Researcher: The target is drebrin: MRAINLDTYSLSLLTAKEDILNPRSSTNWALFTYDGATNNLKLSDSGAGGVVELSEKFLIAKPQYGLCRVGSAEVGGPRIAMICWAGPNVDENRRTECASHVPAIKTFFKEAYVFISAESKEDVTEEKICAELNKVCPPTEHVRRSSRSKDKETVVSGPLAIPSLSTRGGANTWTHPGTVLLY

The starting minibinder is: YWREILREMMRSEWFRLNFLNFFRELFRAVRRAKGRERERLFRRFRYRFRRMMRAFFRRVRREIIRERRRR

All structures and binding outcomes here are computed, not measured.

For the first step, judge the binder with arginine 44 to asparagine and arginine 59 to lysine, both in helix 3: does predicted binding drop?

Modeller: No, it holds about steady. Binder Asn44 gains a hydrogen bond to target Ser26, which the arginine only grazed, while Lys59 loses the salt bridge to target Asp7. These may offset each other. The starting design remains the current lead.

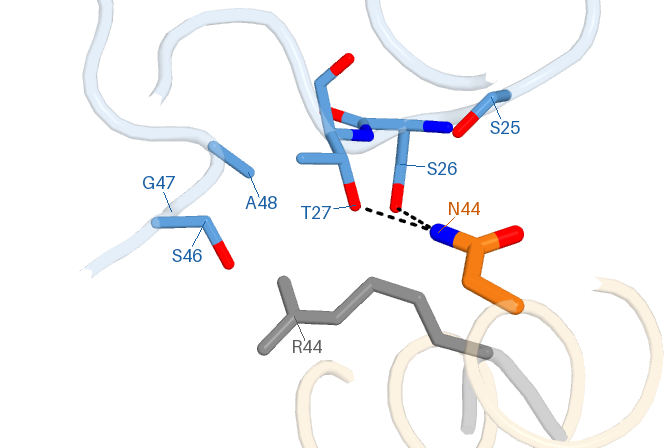
Arginine 44 to asparagine near target Ser26 and Thr27, with the old side chain gray, the new one orange and target residues blue. Each close-up shows one of several predicted models, with close polar atoms joined by dashes; only those that persist from model to model count as bonds in the text.

Researcher: In helix 2, where do tryptophan 14 to lysine, asparagine 18 to leucine and glutamate 25 to methionine leave predicted binding?

Modeller: Far behind the current lead, with no reliable placement on the target. Binder Trp14 packed against target Asp7, Thr8 and Leu11, and binder Asn18 hydrogen-bonded to the backbone of target Thr8 and Ser10 through Ser12. Leucine's side chain cannot make those bonds, a plausible but unisolated cause.

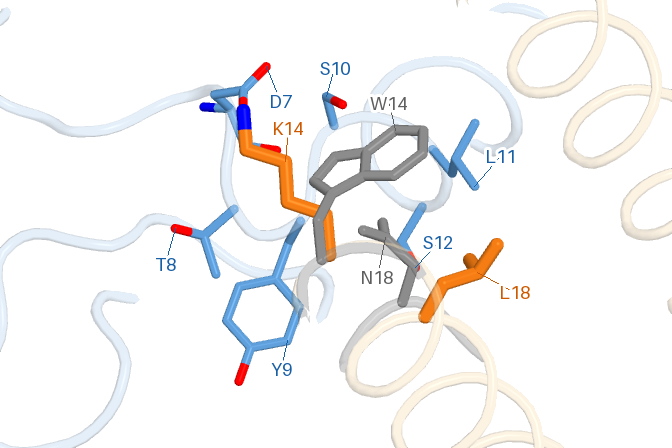
Asparagine 18 to leucine and tryptophan 14 to lysine, overlaid on the earlier pose beside target Asp7 through Ser12.

Researcher: Tell me plainly whether asparagine 21 to methionine with glutamate 25 to aspartate helps or harms.

Modeller: It harms predicted binding greatly, leaving the pose uncertain. Binder Asn21 hydrogen-bonded to target Ser12 and the backbone of target Leu43, a bridge methionine is unlikely to reproduce. Binder Asp25 also retains a negative charge that could repel target Asp45.

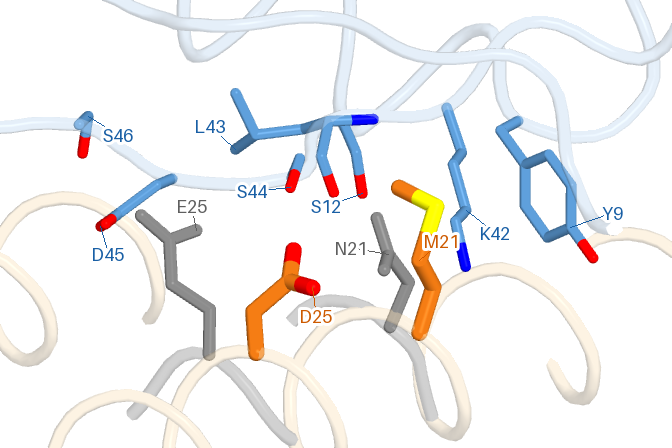
Asparagine 21 to methionine and glutamate 25 to aspartate near target Ser12, Leu43 and Asp45.

Researcher: Is arginine 11 to glycine, in helix 1, with glutamate 25 to valine harmful or helpful?

Modeller: Very helpful, the predictions say, and this becomes the current lead. Binder Val25 packs against the target strand at Leu43, Ser44 and Asp45. Glutamate's hydrogen bond to target Ser46 goes, but so does its charge beside Asp45. That relief may explain the gain, though binder Gly11, which makes no lasting contact, could contribute.

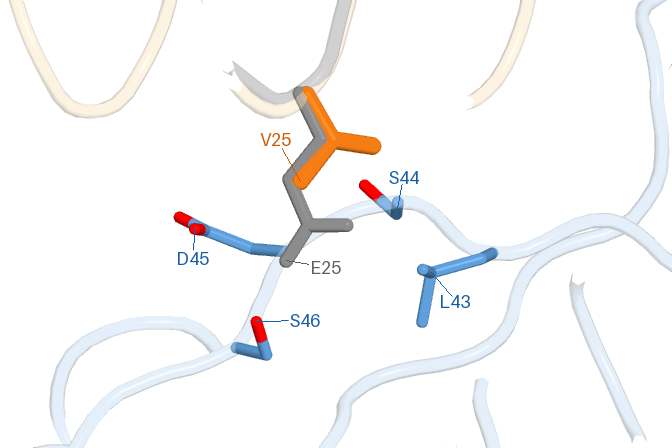
Glutamate 25 to valine beside target Leu43 through Ser46, with the old binder overlaid on the new pose.

Researcher: Judge phenylalanine 19 to proline, arginine 62 to leucine and arginine 66 to glutamine: does predicted binding drop?

Modeller: Yes, steeply, and no dependable pose emerges. Neither helix 3 arginine had a lasting target contact, and binder Phe19 only brushed target Leu11. Proline lacks the backbone NH a helix needs, so it may distort helix 2 beside the binder's Asn18.

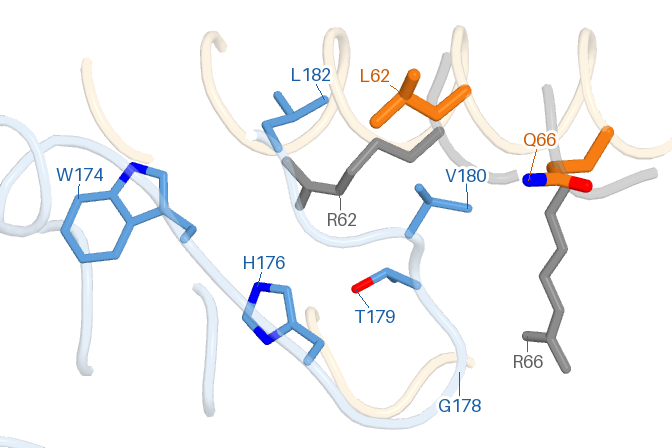
Arginine 62 to leucine and arginine 66 to glutamine, overlaid on the earlier pose, with target Trp174, His176 and Val180.

Researcher: Where does leucine 17 to threonine with valine 25 to phenylalanine stand?

Modeller: Far behind the current lead in predicted binding, without a trustworthy pose. Binder Leu17 packed on target Tyr9, and threonine is shorter and less suited to helices. Phenylalanine may also be too bulky where valine fitted against the target strand.

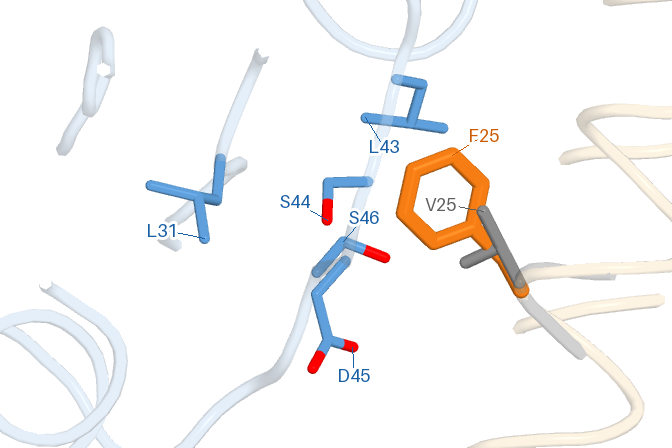
Valine 25 to phenylalanine, overlaid on the earlier pose near target Leu43 through Ser46.

Researcher: Tell me plainly whether methionine 10 to leucine, arginine 48 to methionine and phenylalanine 49 to histidine help or harm.

Modeller: They help predicted binding, and all three carry forward. In helix 3, binder Met48 packs on target Asp19, replacing arginine's salt bridge there and its hydrogen bond to target Ser46. Binder positions 10 and 49 make no lasting contact. The pose shifts, bringing binder Phe15 onto target Leu11, and binder Asn18 and Phe22 against target Ser12. Better packing may outweigh the lost polar contacts.

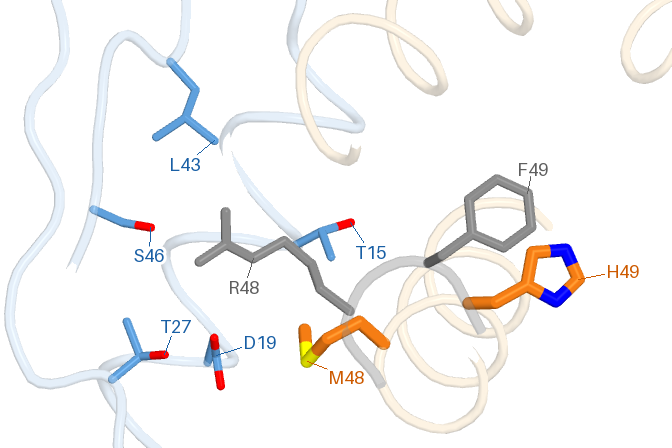
Arginine 48 to methionine and phenylalanine 49 to histidine near target Thr15, Asp19 and Ser46.

Researcher: Is leucine 17 to arginine with methionine 48 to arginine harmful or helpful?

Modeller: Harmful, as modelled, so the current lead stays. Binder Arg17 packs on target Tyr9, and binder Arg48 regains the salt bridge to target Asp19 and hydrogen-bonds to Thr27. However, binder Asn18 and Asn21 stop packing on target Ser12, and binder Phe22 leaves target Ala16. A salt bridge apparently need not compensate for looser packing.

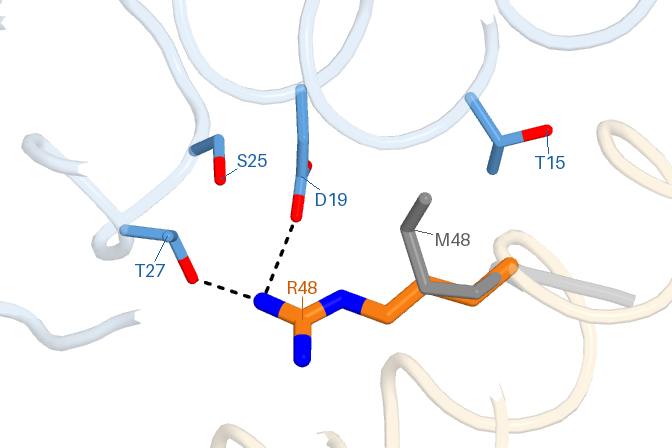
Methionine 48 to arginine near target Asp19 and Thr27.

Researcher: Judge leucine 17 to glutamate with phenylalanine 22 to tyrosine: does predicted binding drop?

Modeller: Yes, sharply, and the binder's placement is doubtful. Binder Phe22 nestled among target Ser12, Thr15, Ala16 and Leu43, where an added hydroxyl may not fit. Binder Leu17 only skimmed the target, but a new charge there could also matter.

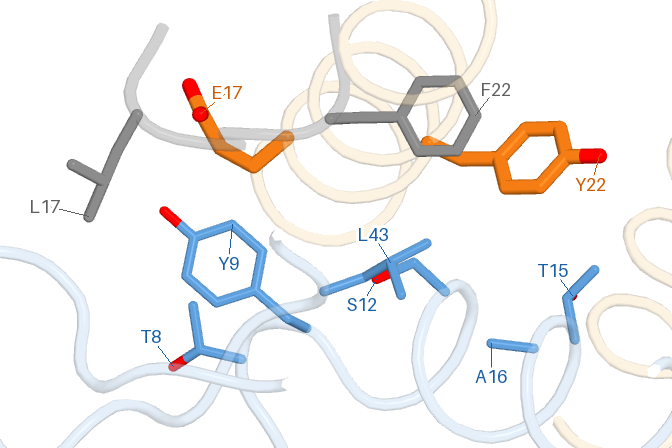
Phenylalanine 22 to tyrosine and leucine 17 to glutamate near target Tyr9, Ser12, Ala16 and Leu43.

Researcher: Where does leucine 17 to tyrosine with arginine 32 to glutamine stand?

Modeller: Far behind the current lead, with no convincing predicted pose. Binder Arg32, in helix 2, formed a salt bridge with target Asp45 and hydrogen-bonded to the Ser46 backbone. Neutral glutamine cannot keep that bridge, although the bulkier binder Tyr17 may share responsibility.

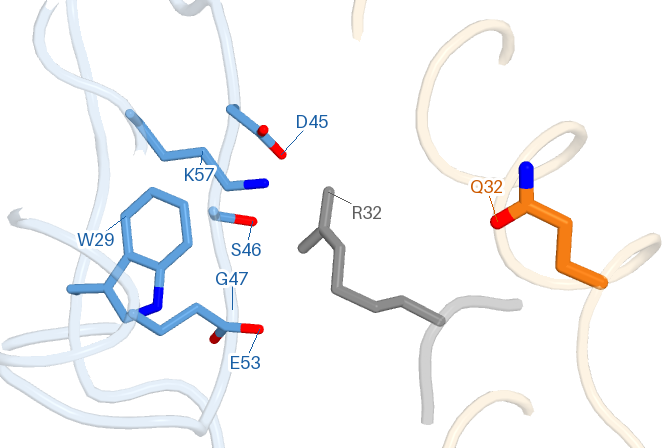
Arginine 32 to glutamine, overlaid on the earlier pose near target Asp45, Ser46 and Glu53.

Researcher: Tell me plainly whether tryptophan 14 to tyrosine with asparagine 21 to tryptophan helps or harms.

Modeller: It harms predicted binding badly. Binder Tyr14 still packs on target Thr8 and Leu11, but trades backbone hydrogen bonds for one to target Ser10. Binder Trp21 contacts target Tyr9 and Lys42, abandoning asparagine's bonds to Ser12 and Leu43. Packing weakens nearby, suggesting the large ring keeps helix 2 from settling.

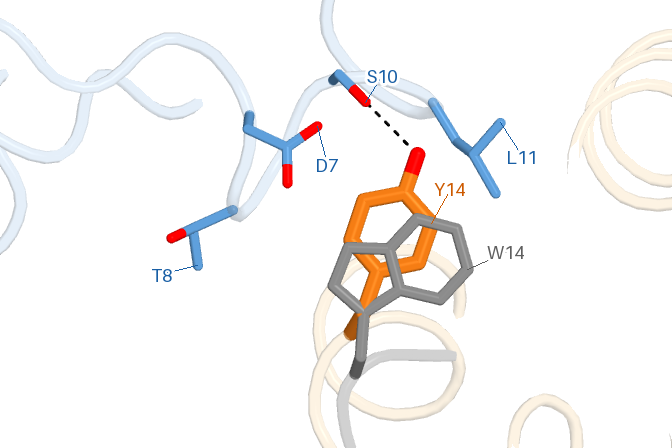
Tryptophan 14 to tyrosine near target Asp7, Thr8, Ser10 and Leu11, with the old binder overlaid on the new pose.

Researcher: Is arginine 40 to glutamate with arginine 44 to phenylalanine harmful or helpful?

Modeller: Very harmful, by prediction, and the pose is unresolved. Binder Arg40 had no lasting contact, but in the current lead Arg44 forms a salt bridge with target Asp19 and hydrogen-bonds to Ser25 and Thr27. Phenylalanine can do neither. Asparagine was tolerated earlier, perhaps because it is polar and those bonds had yet to form.

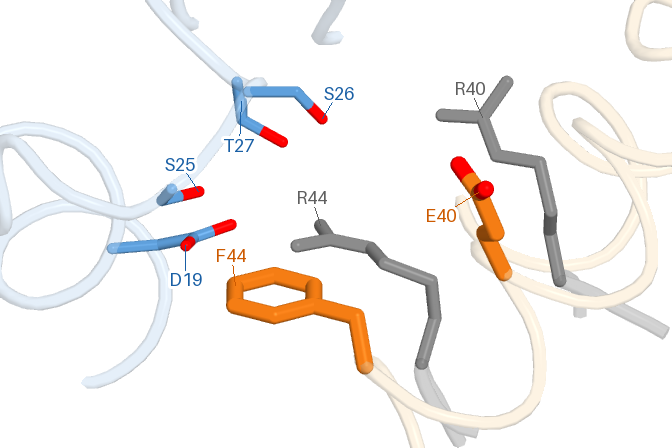
Arginine 44 to phenylalanine and arginine 40 to glutamate, overlaid on the earlier pose near target Asp19, Ser25 and Thr27.

Researcher: Judge asparagine 21 to glutamate with arginine 32 to histidine: does predicted binding drop?

Modeller: Yes, a long way, and the pose shifts. Binder Glu21 keeps only its packing on target Tyr9, while binder His32 loses the hold on target Asp45. Hydrogen bonds gained elsewhere seemingly cannot replace both anchors.

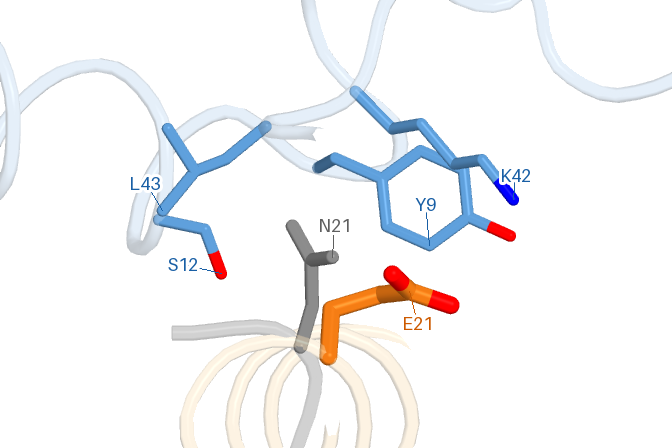
Asparagine 21 to glutamate near target Tyr9, Ser12 and Leu43.

Researcher: In helix 3, where does alanine 55 to leucine with arginine 58 to glutamate stand?

Modeller: Ahead in predicted binding, making it the current lead. Binder Ala55 scarcely reached target Leu11, whereas leucine packs on target Leu14 and Thr15. Binder position 58 has no lasting contact before or after, so added hydrophobic coverage is the likelier explanation.

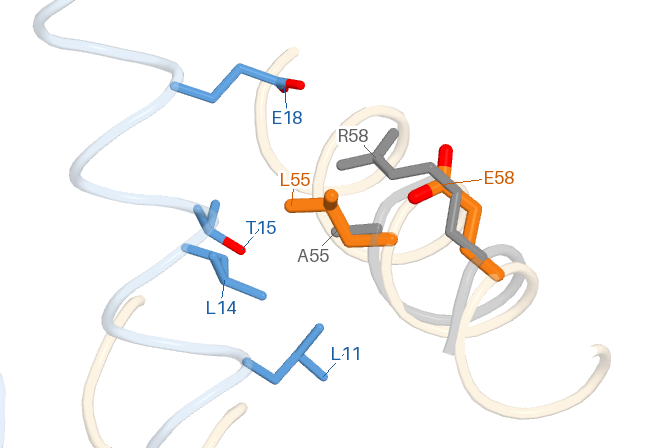
Alanine 55 to leucine and arginine 58 to glutamate near target Leu11, Leu14, Thr15 and Glu18.

Researcher: Tell me plainly whether phenylalanine 23 to methionine with phenylalanine 27 to arginine helps or harms.

Modeller: It harms predicted binding severely, so neither is kept. Neither helix 2 position holds a target contact, so direct contacts don't explain this. The rings may support the binder's fold: binder Asn18 and Asn21 lose packing on target Ser12, and binder Arg24 approaches the like-charged target Lys42.

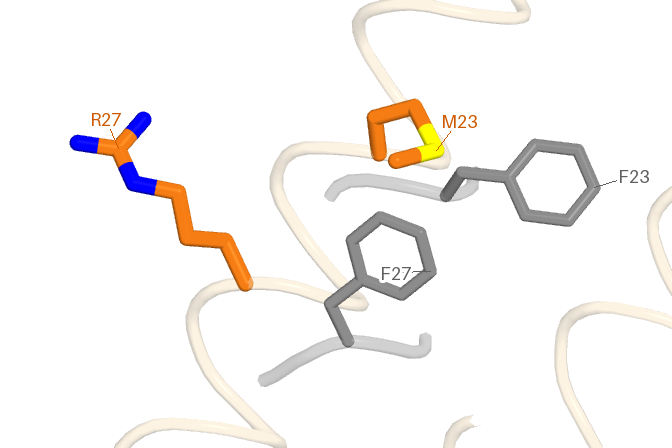
Phenylalanine 23 to methionine and phenylalanine 27 to arginine, with no target residue close enough to draw.

Researcher: Which design is best overall?

Modeller: The one combining steps 4, 7 and 14, predicted to bind far better than the start, with a confident interface: YWREILREMLGSEWFRLNFLNFFRVLFRAVRRAKGRERERLFRRFRYMHRRMMRLFFERVRREIIRERRRR

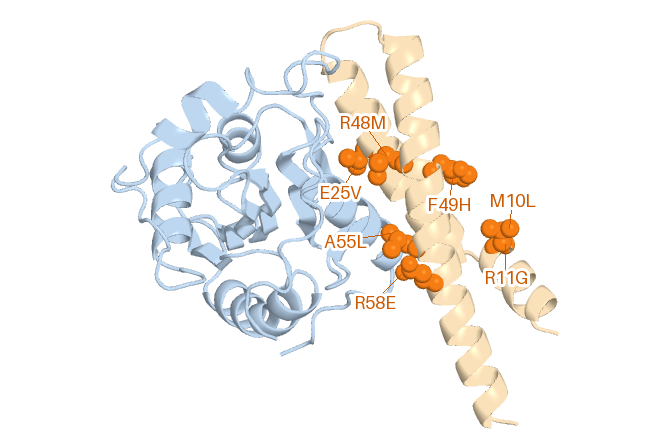
The final complex, with the target pale blue, the binder pale orange and side chains changed from the start as orange spheres.

Researcher: What does this target want from a binder?

Modeller: The edits came in groups, so individual preferences are inferred. On binder helix 2, the predictions favor Trp14 against target Thr8 and Leu11, asparagines at 18 and 21 bonding to the target backbone, and Phe22 beside target Ala16. Along the target strand, they favor compact, uncharged Val25, and Arg32 pairing with target Asp45 and Glu53.

On binder helix 3, they favor hydrophobic Met48, Met52, Leu55 and Phe56 along the target helix from Leu11 to Asp19. Binder Arg44, Arg51 and Arg59 meet target Asp19, Glu18 and Asp7 respectively.

They argue against replacing the binder's two anchoring asparagines or Leu17, putting acid or bulk at 25, neutralizing 32, placing proline in helix 2, and removing Phe23 and Phe27 together.